# Reading the interface between a minibinder and an Aerococcus EIIA protein

The target is EIIA 2 of the phosphoenolpyruvate-dependent sugar phosphotransferase system from Aerococcus, or possibly one domain of it: MENQIDAIVPQAMILLDEEVENRDAAIHHLVSQAKEANLVNDVKQMEEAVLAREAEVSTAVGYQVAIPHGKSEAVNRPFIGFLRLKDTMLWNDSDEVKLIFLIGVPESNVDNIHLRFIAQLSKNLLNENFRAFISKESSQDKLYEFFKEIDFSVNRD

The starting design is a minibinder of 67 residues: MEFELIFEEDADGDGKLVIFYADGSKEVIDLSPEFVEYFLEIEEDAKTPEDELIALKVILIMKALQQ

A model of the two together, with the target as the first chain:
Amino acid sequence: MENQIDAIVPQAMILLDEEVENRDAAIHHLVSQAKEANLVNDVKQMEEAVLAREAEVSTAVGYQVAIPHGKSEAVNRPFIGFLRLKDTMLWNDSDEVKLIFLIGVPESNVDNIHLRFIAQLSKNLLNENFRAFISKESSQDKLYEFFKEIDFSVNRD
Amino acid sequence: MEFELIFEEDADGDGKLVIFYADGSKEVIDLSPEFVEYFLEIEEDAKTPEDELIALKVILIMKALQQ
């Protein structure tokens, strides 16, 4: 039996220096990639959940970061996707965003690993060196390994 | 710089964040002991209004996903 742990930030979900037209296009891009990675089984259903949540309260959190999210039957397992834009864009009427973390959670989710990851991520966002790293690092592999280290640290209890 | 936060913790480890917005309105967010722990940890390192915004927004996100 293979003893393998799926990363909450899969490598296929680390998208660097991309151009998108607007917020909804950024969300569509991330959800479409999640479909390609078999994390999502219905793009439209997941997008609708994320956009409905976004319309209630904007997920821009400061430092050009947004954390769009959705809990949906369209999600196969908890995941986080990272999209870095080439240039900042407006996320709402007042916030500019460059770094986007999409969170997908199944409707029947019984684990809080995504919450612990987000908590640790947010503490790292207070660190200027970490913000520079995720904003400028050109190696997808280094970003993947770093996100895996956060994932490992919060799963160790 | 659009808000001020006041944190209160009771004897059971539950907490409240009281948010005072610039327009004079106010909001109260109840925190479980786990979210109190998170808030206290991030507040030790928070130095700027932007840091405070992260703490507040992430709490709102985590509560929405917890359901």

The site combines a helical face of the target, carrying L115, A119, S122, K123 and L126, with a loop bearing V61 and Y63 and a patch around H69, I103 and H114. The binder's first helix lays Y38, E41 and I42 against the helical face. Its second runs from target Y63, where E50, D51 and I54 sit, to the histidines, where L65 packs. All structures and outcomes here are computed rather than measured, and come from evaluating the interface of predicted complexes.

Each trial modifies the reference, meaning the best design so far, and is compared with it.

## 1. E50R

With E50R, early in the second helix, the modelled interaction gets stronger. Arginine packs against target Y63 as glutamate did, so the local contact does not explain the gain.

The differences lie along the first helix. Binder E34 gains a hydrogen bond to target N112, and F35 and Y38 settle against target L115. In exchange, Y38, E41 and I42 give up a hydrogen bond to target S122, a salt bridge to K123 and packing with L126, respectively. The charge reversal may therefore act indirectly, by reseating this helix. The variant becomes the reference.

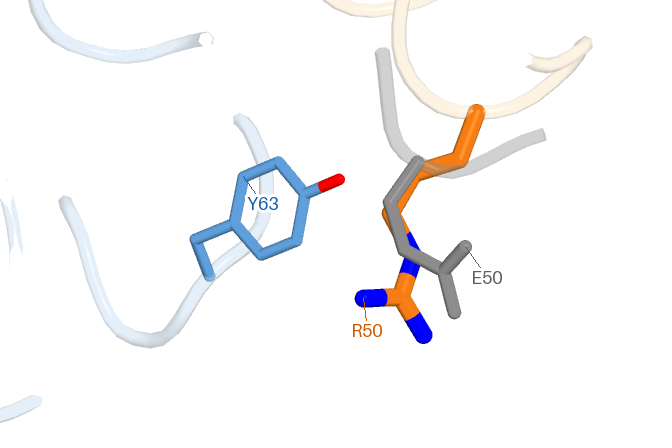
E50R beside target Y63, with the old side chain in gray, the new one in orange and the target in blue. These views use one predicted model apiece and draw its polar contacts as dashes; the text follows the consensus of the predictions, so the two can differ.

## 2. Y38D

The replacement Y38D is predicted to destabilize the complex severely. In the reference, this first-helix tyrosine lies across target L115, R116 and A119; with aspartate, the binder cannot be placed reliably. A short, charged side chain is probably a poor cover for this largely nonpolar surface.

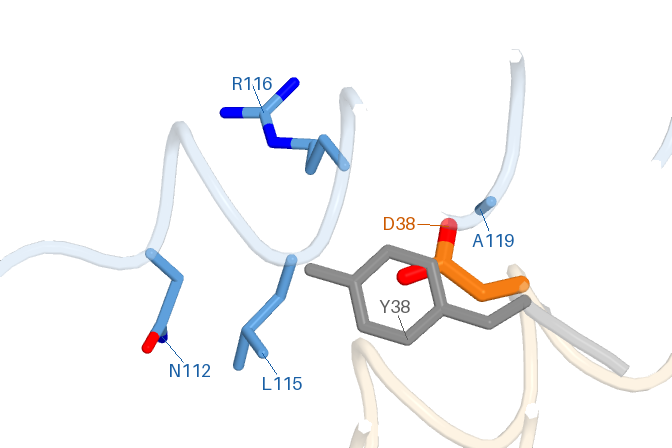
Y38D with target N112, L115, R116 and A119.

## 3. L31I, I42L, R50E and L56A

Together, L31I, I42L, R50E and L56A are computed to be unfavorable. Binder positions 31 and 56 have no consistent target partner before or after. At 42, leucine keeps target S122 but trades A119 for K123 and L126, while binder E34 lets go of target N112 and Y38 leaves L115 and R116. This partly undoes the first trial's rearrangement, as restoring E50 might, though the other replacements could share the blame.

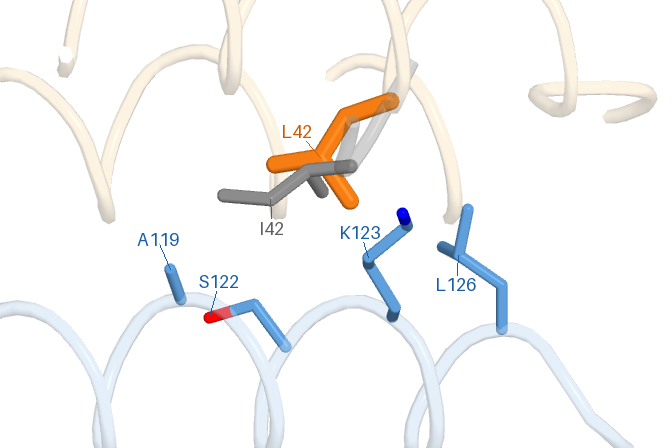
I42L with target A119, S122, K123 and L126.

## 4. F35I, D51I, K57R and V58I

The combination of F35I, D51I, K57R and V58I is strongly disfavored by the calculation. No trustworthy bound arrangement emerges, so only the old contacts can guide us. Binder F35 rests on target L115, V58 rests on S122, and D51 and K57 hydrogen-bond to Y63 and the A60 backbone. Isoleucine cannot reproduce the bond made by D51, which is one plausible cost among several.

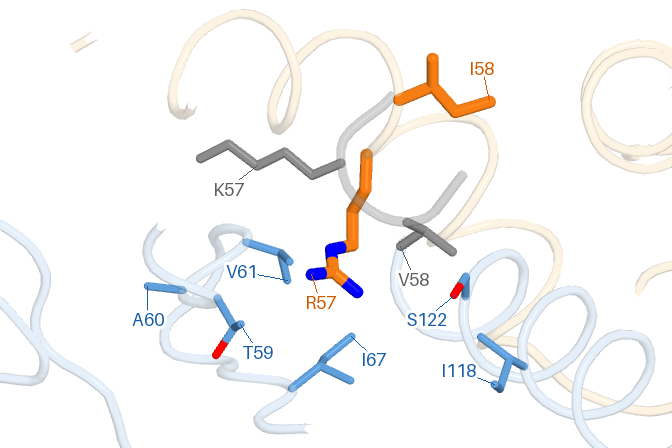
K57R and V58I laid onto the reference pose, near target A60, V61, I118 and S122.

## 5. Y38T, E41T, I42M and Q67D

With Y38T, E41T, I42M and Q67D, the modelled interaction gets much weaker. Threonine at 38 meets target A119 and K123 but no longer covers L115 and R116, and methionine at 42 shifts from A119 toward K123 and L126. The links from binder E34 to target N112 and from E44 to K123 also disappear. Position 67 only grazes target K71 in either form, so the first helix is the likelier source of trouble.

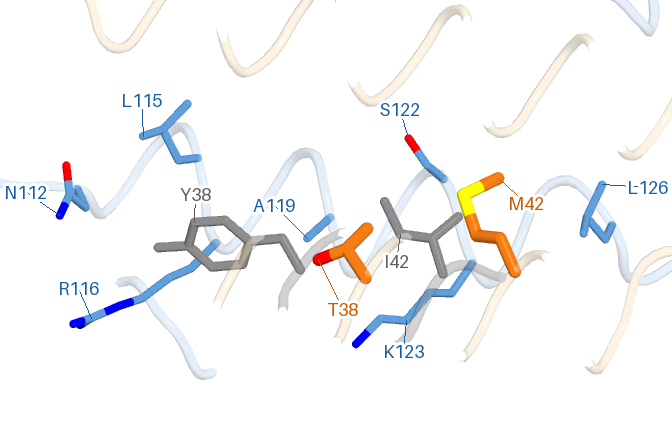
I42M and Y38T with target L115, R116, A119, S122, K123 and L126.

## 6. Y38L, E41K, E44Q and T48S

Introducing Y38L, E41K, E44Q and T48S is predicted to destabilize the complex greatly. Leucine at 38 retains target R116 and A119 but loses L115. Glutamine at 44 forfeits the salt bridge to target K123, and lysine at 41 brings a like charge against that same residue. Binder S48 merely brushes target Y63. Both reduced packing and poorer charge pairing may contribute.

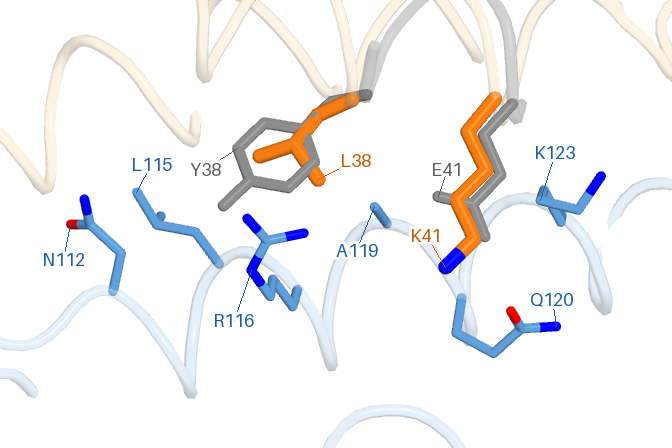
Y38L and E41K with target L115, R116, A119 and K123.

## 7. K57R

On its own, K57R leaves the modelled interaction essentially unchanged. This second-helix position still leans on target V61, but its hydrogen bond to the A60 backbone is gone. Either that bond is worth little or the arginine makes up for it. The reference keeps K57.

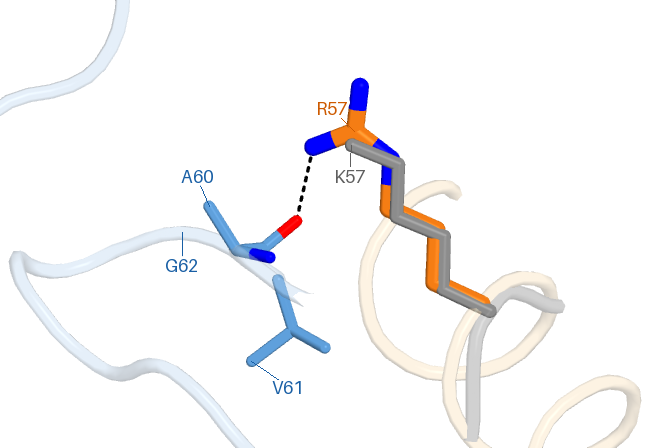
K57R beside target A60, V61 and G62.

## 8. E34D, R50Y, I54Q and L65A

The set E34D, R50Y, I54Q and L65A is computed to be highly unfavorable. Alanine at 65 makes backbone hydrogen bonds to target R53 and H114 but surrenders the leucine's packing on H69, I103 and V105. Glutamine at 54 exchanges target L126 for V61, and aspartate at 34 loses N112. Binder Y50 does gain a bond to the backbone of target Y63, but the new polar contacts seem unable to repay the loss of nonpolar bulk.

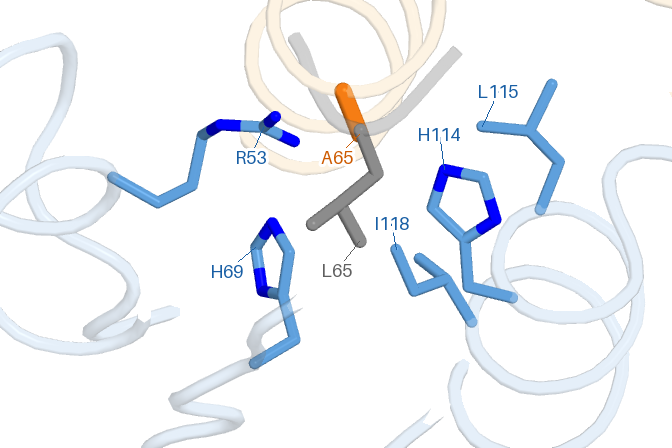
L65A with the old binder laid onto the new pose, near target R53, H69, H114 and L115.

## 9. E34D

Taken alone, E34D is computed to be about neutral. Shortening this first-helix side chain removes its hydrogen bond to target N112, which suggests that the bond is dispensable and that trial 8 suffered mainly from its other replacements. E34 stays in the reference.

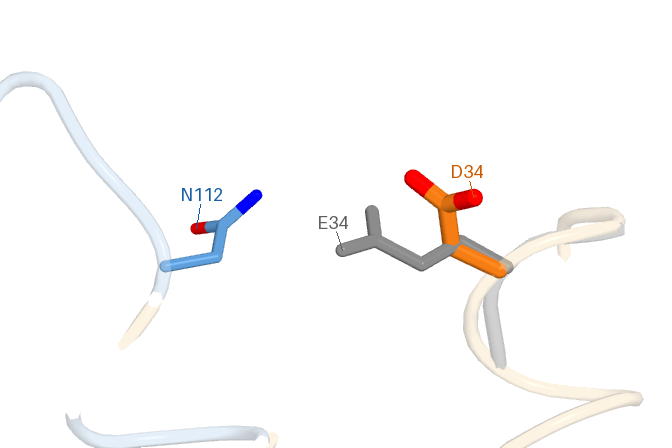
E34D beside target N112.

## 10. I42Y, D45W, D51I and I61D

A variant carrying I42Y, D45W, D51I and I61D is heavily disfavored by the calculation. Its position on the target is too uncertain to read new contacts from, but each change has a possible cost. I61D puts a charge where isoleucine packs against target I67 and H69, and I42Y may crowd A119 and S122. D45W and D51I remove the carboxylates that engage target K123 and Y63.

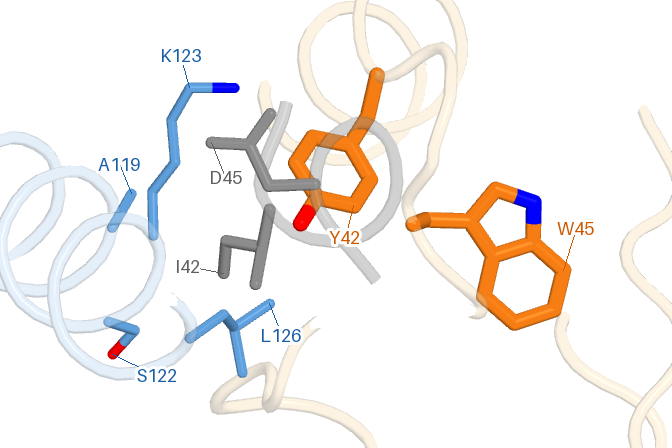
I42Y and D45W laid onto the reference pose, with target A119, S122, K123 and L126.

## 11. Y38L

The single replacement Y38L makes the modelled interaction much weaker. Leucine touches target L115, R116 and A119 just as tyrosine does, so its partners alone do not explain the drop. Farther along the helix, target K123 loses its backbone hydrogen bond with binder E41 and its salt bridge with E44. The shape of residue 38 may influence how the whole helix sits.

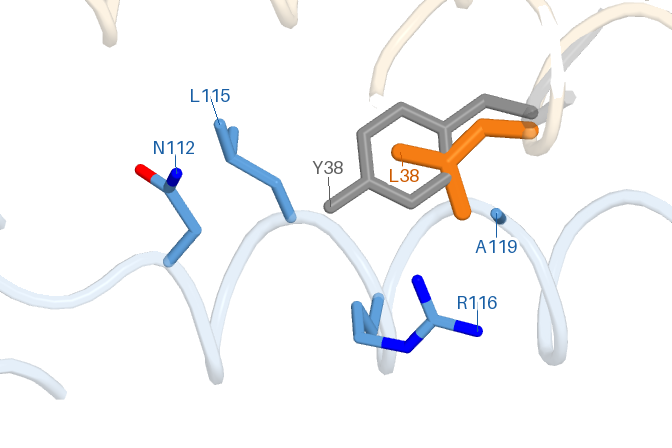
Y38L with target N112, L115, R116 and A119.

## 12. Y38F

Y38F, which removes only the hydroxyl, is predicted to destabilize the complex markedly. The ring keeps target A119 but leaves L115 and R116. The same links to target K123 are lost, and binder M62 parts from target I118. An aromatic ring is apparently not enough. The hydroxyl may help position it, although Y38 shows no hydrogen bond to the target in this reference.

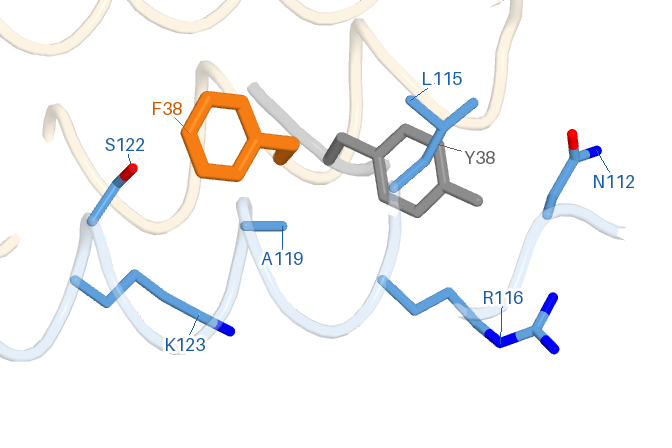
Y38F with target N112, L115, R116, A119, S122 and K123.

## 13. A46M

A46M, in the loop between the binder's helices, is computed to be very unfavorable. Both side chains only skim target L126, so there is no evident local cause. Elsewhere, binder Y38 abandons target L115 and R116 for a hydrogen bond to S122, and E34 releases N112. This resembles the starting arrangement, hinting that a larger loop residue disturbs the first helix.

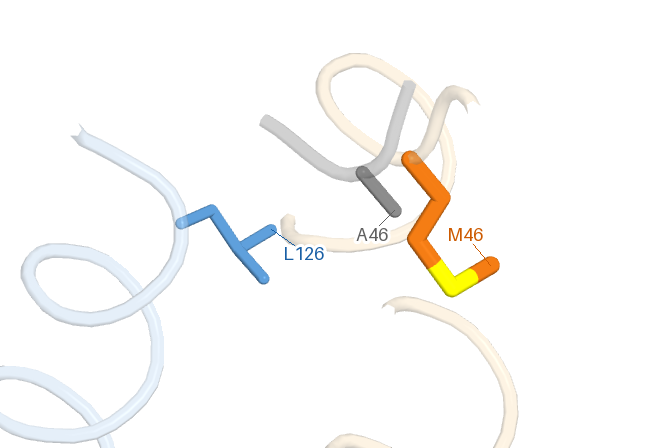
A46M beside target L126.

## 14. Y38F, D45Q, A46G and Q66K

When Y38F is joined by D45Q, A46G and Q66K, the modelled interaction gets far weaker. The ring at 38 moves off target L115 and R116 toward S122 and K123. Glutamine at 45 touches target L126 instead of pairing with K123, and position 66 loses its backbone bond to K71. Given trial 12, Y38F could suffice for the loss, and the others fail to rescue it.

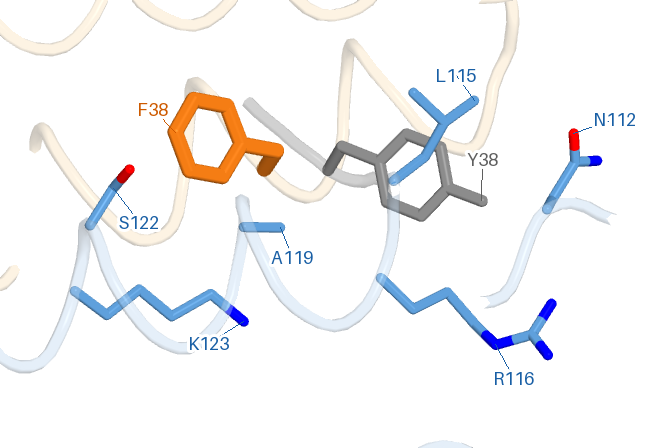
Y38F among target L115, R116, A119, S122 and K123.

## 15. F39Y, I54F, K57R and A64S

The combination of F39Y, I54F, K57R and A64S is predicted to stabilize the complex. Phenylalanine at 54 keeps target Y63 and L126 and extends to V61, S122 and L125, filling more of the space between loop and helix. Arginine at 57 swaps the A60 backbone bond for a salt bridge to target D95. Serine at 64 hydrogen-bonds to target R53 and H69, which alanine hardly reached. Position 39 remains without a lasting target contact, while binder Y38 gains a hydrogen bond to target N112.

Since K57R was neutral alone, F54 and S64 are attractive explanations, but neither is isolated. All four replacements pass into the new reference.

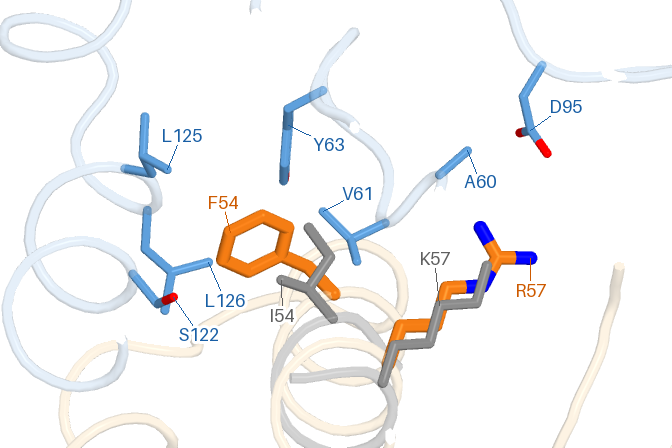
I54F and K57R with target V61, Y63, D95, S122, L125 and L126.

## 16. Y38D

In this new background, Y38D is strongly disfavored by the calculation. The tyrosine's bond to target N112 and its packing on L115 and R116 give way to contact with A119 alone. Binder I42, E44 and M62 also lose their holds on target S122, K123 and I118. The remodelled second helix evidently does not make the tyrosine expendable.

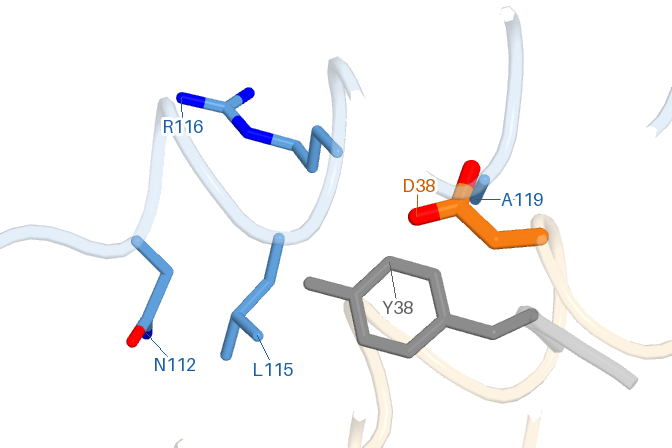
Y38D near target N112, L115, R116 and A119.

## 17. E34D, E41Q, R57K and L65N

Together, E34D, E41Q, R57K and L65N are computed to be sharply unfavorable. Lysine at 57 preserves the contacts with target V61 and D95, and E34D was tolerated earlier, so suspicion falls on the other two. Asparagine at 65 hydrogen-bonds to target R53, H69 and H114 but loses packing on H69 and I103, and burying its amide may cost more than the bonds return. Position 41 also loses its backbone bond to target K123, and binder Y38 slips toward S122, so the cause remains ambiguous.

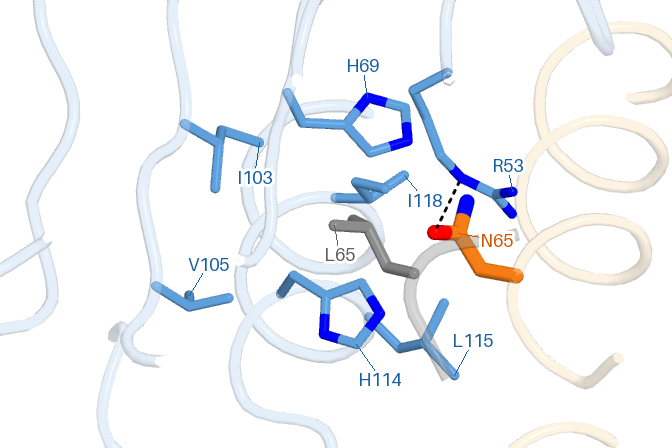
L65N with target R53, H69, I103, H114 and L115.

## What the target wants from a binder

The best design is that of trial 15, carrying F39Y, E50R, I54F, K57R and A64S, and its interface is predicted with confidence: MEFELIFEEDADGDGKLVIFYADGSKEVIDLSPEFVEYYLEIEEDAKTPRDELFALRVILIMKSLQQ

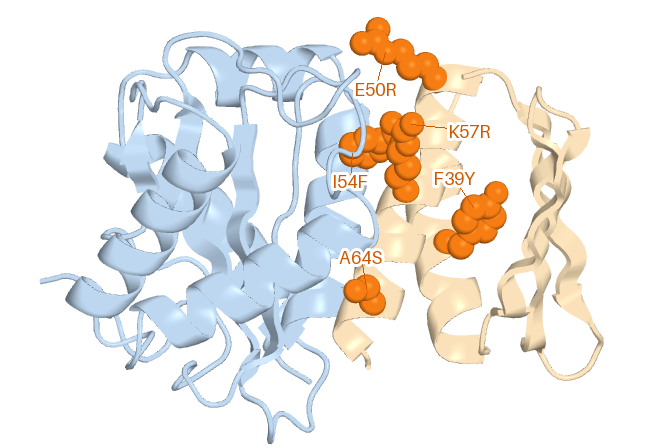
The final complex, with the target in pale blue, the binder in pale orange and side chains that differ from the start as orange spheres.

On the binder's first helix, the predictions most clearly favor tyrosine at 38, lying over target L115 and R116; aspartate, leucine and even phenylalanine are poor substitutes. They also favor alanine over methionine in the loop at 46. Acidic residues at 44 and 45 appear to suit target K123, though they were changed only in combinations, while position 34 accepts either acid.

On the second helix, the predictions prefer arginine to glutamate at 50 and accept lysine or arginine at 57. Grouped replacements suggest a large nonpolar ring at 54 between target Y63 and L126, a small hydrogen-bonding residue at 64 beside R53 and H69, and retention of D51 against Y63. They likewise support keeping I61 and L65 hydrophobic around target H69. The changes to avoid are those that draw Y38 off its patch or trade this nonpolar packing for small or polar side chains, even when new hydrogen bonds appear.